Scientist: The target is a helix-turn-helix protein from Pseudomonas, possibly a single domain of it: MESADEELRKALGVVLKEARLRQNLSILELAQRVSGRTYLSALERGEKMPTIGKVDEISRELGLHPLTLLTLTYLHFEGNTPEDMMTRIKTDLEAFGV

The starting binder is a nanobody: QLQLVESGGGLVQAGGSMRLSCAASGSYTGGRTGWHRQAPGKQRELVAAIGFRMTRYDDSVKGRFTISRDNTKNTVYLQMNSLKVEDTAVYYCARSMGVITNEFYWGQGTQVTVSS

Predicted structure:
Amino acid sequence: MESADEELRKALGVVLKEARLRQNLSILELAQRVSGRTYLSALERGEKMPTIGKVDEISRELGLHPLTLLTLTYLHFEGNTPEDMMTRIKTDLEAFGV
Amino acid sequence: QLQLVESGGGLVQAGGSMRLSCAASGSYTGGRTGWHRQAPGKQRELVAAIGFRMTRYDDSVKGRFTISRDNTKNTVYLQMNSLKVEDTAVYYCARSMGVITNEFYWGQGTQVTVSS
Repeated sequence: MESADEELRKALGVVLKEARLRQNLSILELAQRVSGRTYLSALERGEKMPTIGKVDEISRELGLHPLTLLTLTYLHFEGNTPEDMMTRIKTDLEAFGV
Repeated sequence: QLQLVESGGGLVQAGGSMRLSCAASGSYTGGRTGWHRQAPGKQRELVAAIGFRMTRYDDSVKGRFTISRDNTKNTVYLQMNSLKVEDTAVYYCARSMGVITNEFYWGQGTQVTVSS
């Protein structure tokens, strides 16, 4: 039985790889800018869960807001639509007065 | 490589029920599984989809069809109730390859025929 944690790691790995390839970057090229090749490869295979700080660093090197990378990850993981996810986030923020 | 095998199709009378199964084997990368259908002369259309937490349904099947999954068997089901003649189609299982490329692994399909 696959856990939510394992599924989320794999979803992040898929999205990370897709975003990197969309930028026409090899894993070696990205590794020259952030982290090491072994670590990035492990992330893409869903074998490691990065810290929020590492997500921020990697996202910036990919030209993305870190929340964009995480949003794509959760879209893949949950099966939600972008519209419904953004609506939920907006609703939650409004409830906190922000 | 991910392989998807559909089963459970066949002939059923209108008003009846049928359950389709999609068994996945091989490595997979997380993500969403969906059922699509293609009627003769029509384009393939999404019927239902399931991610780890959420389900979605086409309006034409809401209340009649239920998508579910059994992670211990790596299998996704489509329970179809109150079947109509217009539900007649080849039903395909699809597993998302990612969210950016919008590509899927596809099964070979299973025929569902609803007779009046």

How does it sit?

Colleague: The structures and binding changes all come from a computational model, not from measurement. Numbering runs sequentially along each chain, without an antibody scheme. The binder's CDR1 loop lies by target Glu7, His76 and Gly79, while CDR2 follows the target from Phe77 to Thr81. CDR3 hydrogen-bonds to target Glu18 and rests against Ala19, Leu72 and His76.

Scientist: What does the binder mutation M54N do?

Colleague: Met54 in CDR2 lies against target Glu78 and Asn80, pairing backbones with Glu78. Predicted binding is essentially unchanged, so the start remains the incumbent, our best design so far. Asn54 keeps the pairing and adds hydrogen bonds to both residues, which may offset the lost packing.

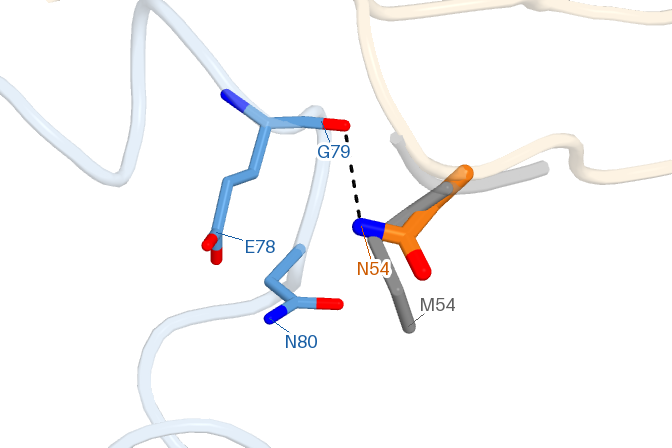
M54N beside target Glu78, Gly79 and Asn80, with the old side chain gray, the new one orange and target residues blue. Throughout, dashed lines are the polar contacts of just the one model drawn; a bond that most other predictions lack is treated as absent in the text.

Scientist: And G31T with R56T?

Colleague: Gly31 in CDR1 grazes target Glu7 and His76, and Arg56 in CDR2 leans on target Thr81. The mutant ranks worse. Its placement is uncertain, and either mutation could be responsible.

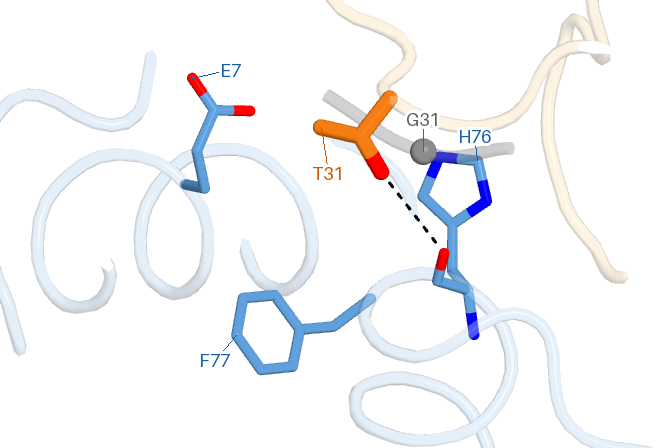
G31T near target Glu7, His76 and Phe77.

Scientist: What about R53T with V99A?

Colleague: Arg53 in CDR2 contacts target Phe77 and forms a salt bridge with Glu78. Val99 in CDR3 touches target Leu72 and His76, its backbone bonding to Glu18. Predicted affinity decreases. No reliable structure emerges, but the shorter side chains may give up both a charge pair and hydrophobic contact.

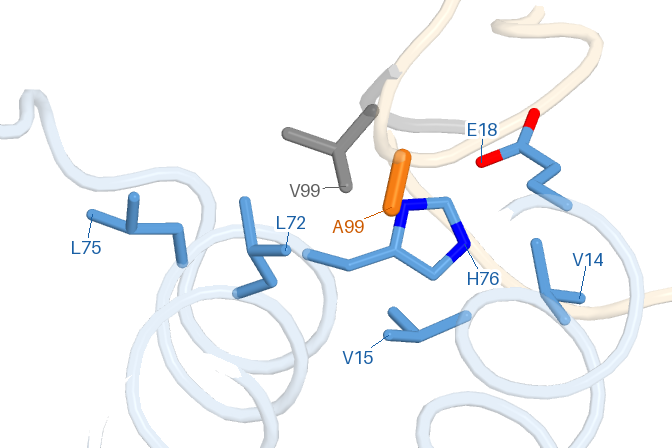
V99A among target Glu18, Leu72, Leu75 and His76.

Scientist: And R53A alone?

Colleague: This removes the same arginine from target Phe77 and Glu78, and the mutant is expected to be a weaker binder. Its geometry is unclear, though alanine cannot form the salt bridge, a likely cost.

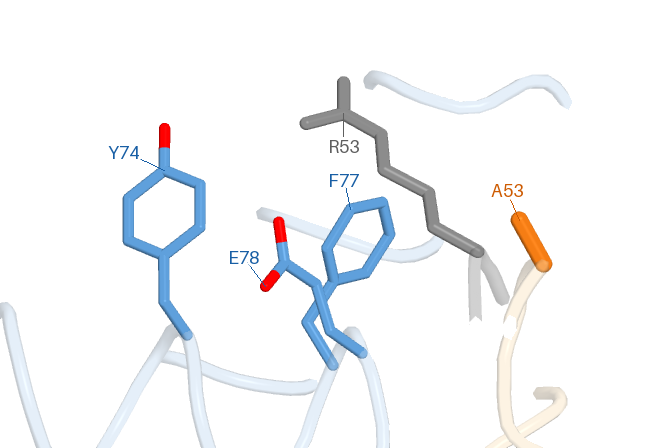
R53A beside target Tyr74, Phe77 and Glu78.

Scientist: How does I100N fare?

Colleague: Ile100 in CDR3 nestles against target Glu18, Ala19 and Leu72, with a backbone hydrogen bond to Glu18. Predicted binding is sharply reduced. The model cannot place this mutant with confidence. Asparagine is similar in size but polar, so I infer that this patch favors a hydrophobic side chain.

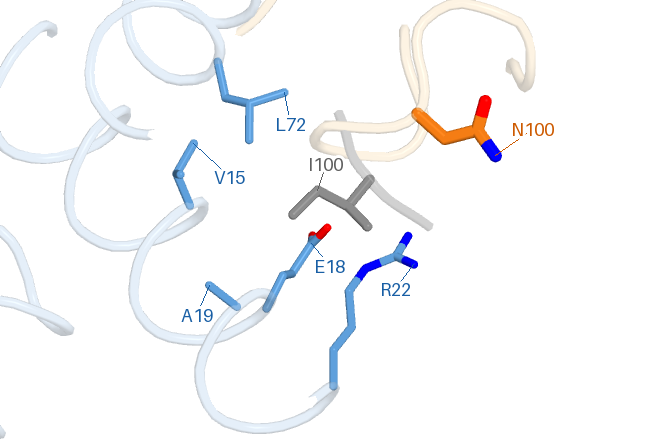
I100N near target Glu18, Ala19 and Leu72.

Scientist: What happens with Y28R and G98A?

Colleague: Tyr28 in CDR1 touches target Glu2 and hydrogen-bonds to Glu7, while Gly98 in CDR3 skims target Val14, Glu18 and His76. The pair ranks worse. Arginine might seem suited to those glutamates, but without a dependable structure or separate mutants, the cause stays open.

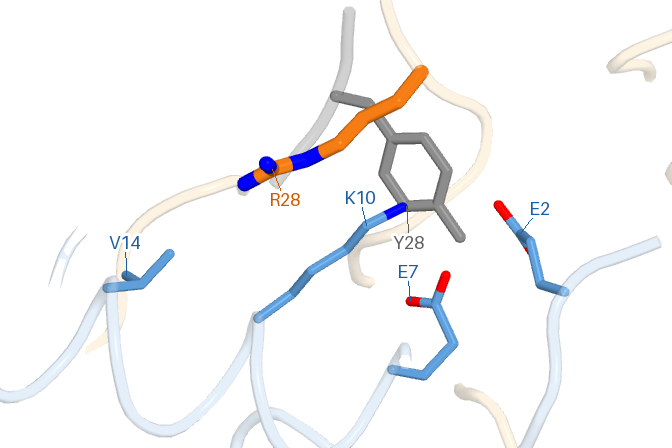
Y28R near target Glu2, Glu7 and Lys10.

Scientist: And F52T with V99R?

Colleague: Phe52 in CDR2 fits against target Ser3, Ala4, Glu7 and Phe77, pairing backbones with Phe77. Binder Val99 sits on target Leu72 and His76. Predicted affinity decreases greatly, and the pose is unresolved. Losing the aromatic ring could hurt, as could pushing a long, charged side chain toward a leucine.

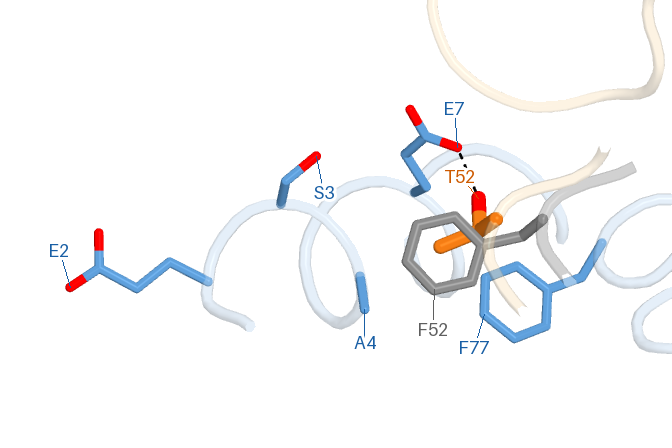
F52T among target Ser3, Ala4, Glu7 and Phe77.

Scientist: What does S96L do?

Colleague: Ser96 in CDR3 only just reaches target His76. Predicted binding is improved, making this mutant the incumbent. Leu96 presses against His76, and the backbones of binder Thr29 and Gly31 gain hydrogen bonds to that histidine. The larger side chain probably fills a gap and helps CDR1 settle.

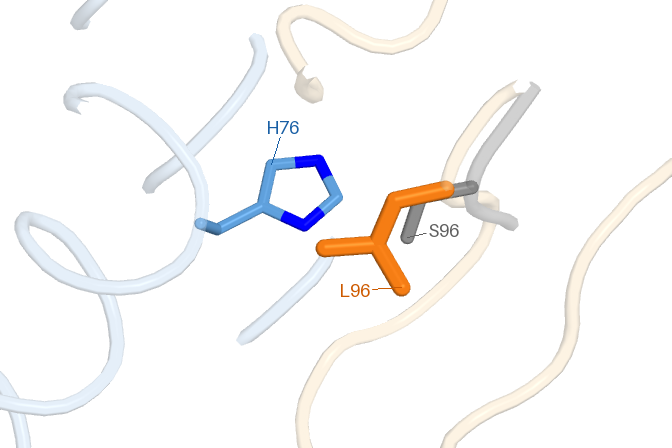
S96L beside target His76.

Scientist: From that design, what about G30K with L96N?

Colleague: Gly30 in CDR1 now lightly brushes target Glu7, Lys10, Ala11, His76 and Phe77, and binder Leu96 rests on His76. This mutant ranks far worse, with no trustworthy pose. Lysine may crowd the interface, and asparagine may forfeit the leucine's packing, but their effects cannot be separated.

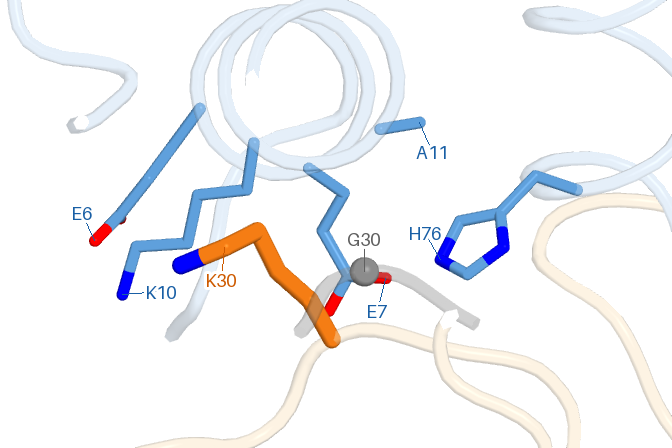
G30K laid onto the earlier design's pose, near target Glu7, Lys10, Ala11 and His76.

Scientist: And G31Y with R32Y?

Colleague: In CDR1, the Gly31 backbone bonds to target His76, and Arg32 lies over target Gly79. Predicted binding is reduced. Tyr31 contacts target Glu7 and Phe77, pairing backbones with the latter, and Tyr32 still covers Gly79. However, binder Thr29 loses its bond to target His76, and binder Phe52 loses contact with target Ser3 and Glu7. The new contacts seem to come at the expense of existing ones.

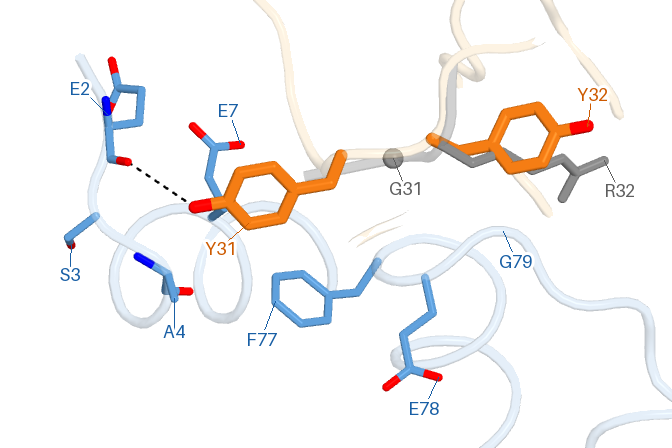
G31Y and R32Y near target Glu7, Phe77 and Gly79, with the old binder laid onto the new pose.

Scientist: How about Y28N with G51M?

Colleague: Binder Tyr28 touches and hydrogen-bonds to target Glu7, while Gly51 in CDR2 makes faint contact with target Phe77, Glu78 and Gly79. A much weaker binder is expected. How it docks is uncertain; methionine may not fit where glycine sits, though losing the tyrosine could also contribute.

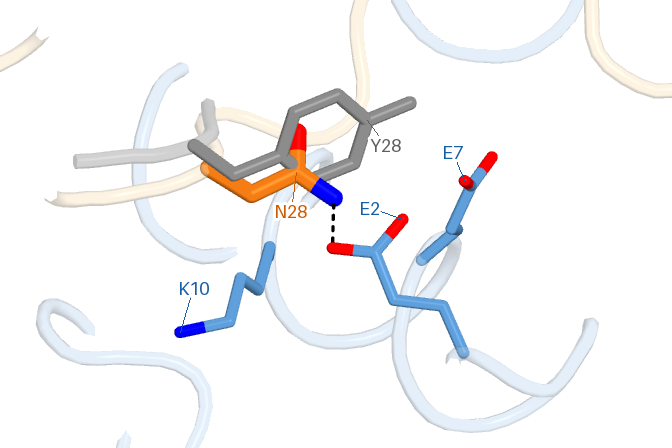
Y28N beside target Glu2, Glu7 and Lys10.

Scientist: And T101S?

Colleague: Thr101 in CDR3 rests against target Glu18 and hydrogen-bonds to it. The mutant ranks about level, so the incumbent stays. Ser101 bonds to Glu18 through both side chain and backbone, suggesting that threonine's methyl group is dispensable.

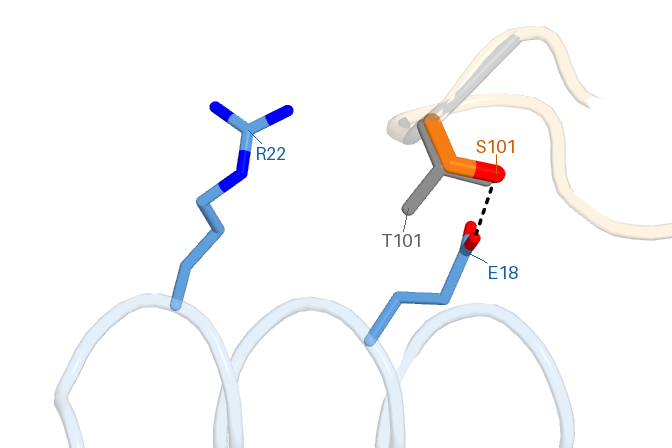
T101S near target Glu18 and Arg22.

Scientist: What does R32W do?

Colleague: Binder Arg32 contacts target Gly79. Predicted affinity increases greatly, and this becomes the incumbent, retaining Leu96. Trp32 spreads across target His76, Glu78 and Gly79 and pairs backbones with His76. In the binder's CDR2, Arg53 gains a backbone hydrogen bond to target Glu78, and Arg56 bonds to the target's Gly79 backbone. Binder Met54 changes how its backbone bonds to Glu78, and binder Tyr28 lets go of target Glu7. The broad indole ring probably covers this stretch better than a flexible arginine.

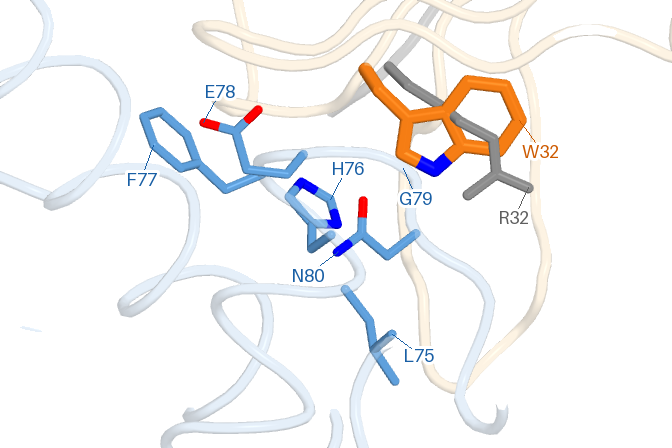
R32W beside target His76, Glu78 and Gly79.

Scientist: With that in place, what about G31D?

Colleague: Binder Gly31 bonds through its backbone to target His76. Predicted binding is severely reduced. There is no reliable pose to explain it, but every mutant replacing this glycine ranks lower, suggesting that its small size or backbone freedom matters. A negative charge near target Glu7 could add to the cost.

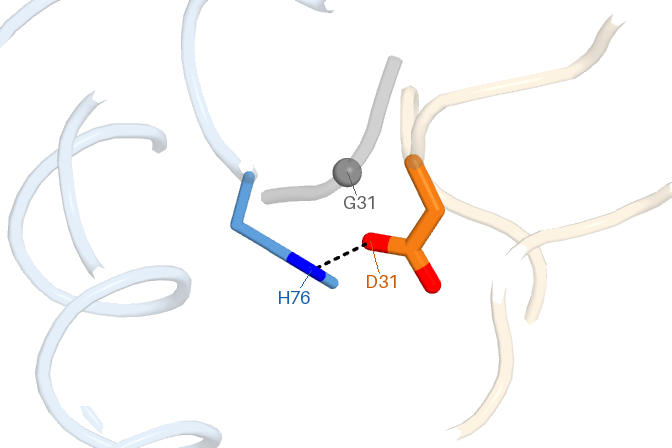
G31D next to target His76.

Scientist: And G30R?

Colleague: Binder Gly30 has only glancing contacts with target Glu7, Lys10, Ala11, His76 and Phe77. The mutant ranks far worse. Arg30 reaches Glu7, but target His76 loses both its bond from binder Thr29 and its packing with binder Trp32. A long side chain here probably pushes CDR1 out of position, which also fits the lysine mutant.

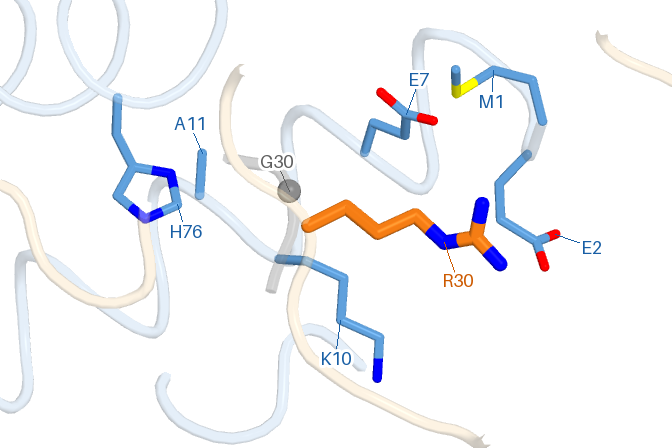
G30R among target Glu7, Lys10, Ala11 and His76.

Scientist: What happens with Y28D and M54N?

Colleague: Binder Tyr28 now touches target Glu2, while binder Met54 contacts target Glu78 and Asn80. This mutant is expected to be a stronger binder and becomes the incumbent. Asn54 lies against Glu78 and hydrogen-bonds to its backbone. Asp28 sits near target Glu7, where like charges should repel, so the contacts do not readily explain the gain. M54N alone is neutral in the starting design, but the background differs here, so neither mutation can take the credit.

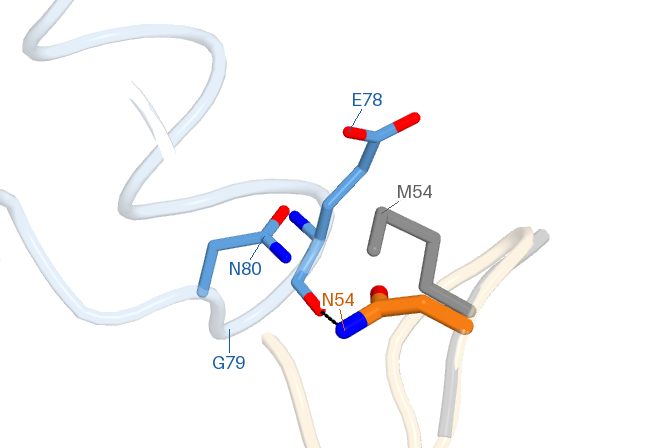
M54N near target Glu78, Gly79 and Asn80.

Scientist: Which design ranks best overall?

Colleague: The one carrying Y28D, R32W, M54N and S96L: QLQLVESGGGLVQAGGSMRLSCAASGSDTGGWTGWHRQAPGKQRELVAAIGFRNTRYDDSVKGRFTISRDNTKNTVYLQMNSLKVEDTAVYYCARLMGVITNEFYWGQGTQVTVSS

It ranks far better than the start, and its interface is predicted with confidence.

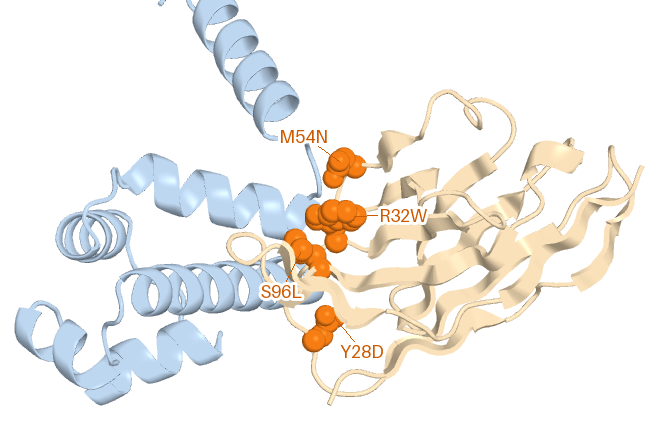
The final complex, with the target pale blue, the binder pale orange and the side chains changed by Y28D, R32W, M54N and S96L as orange spheres.

Scientist: So what does this target want from a binder?

Colleague: The predictions favor close packing and backbone hydrogen bonds along target His76 to Gly79. The clearest gains come from tryptophan at binder position 32 and leucine at 96, both against His76. They also favor hydrophobic Ile100 against target Ala19 and Leu72, and positively charged Arg53 opposite target Glu78. The binder's aromatic Phe52 and compact, nonpolar Val99 look worth keeping, though that evidence comes from paired mutations.

Binder position 101 accepts either threonine or serine for bonding to target Glu18, and 54 takes methionine or asparagine. The preference at 28 remains unsettled. The predictions argue against putting a polar residue at 100, shortening Arg53, or replacing binder Gly30 and Gly31, where an added side chain can make new contacts yet disturb the network around target His76.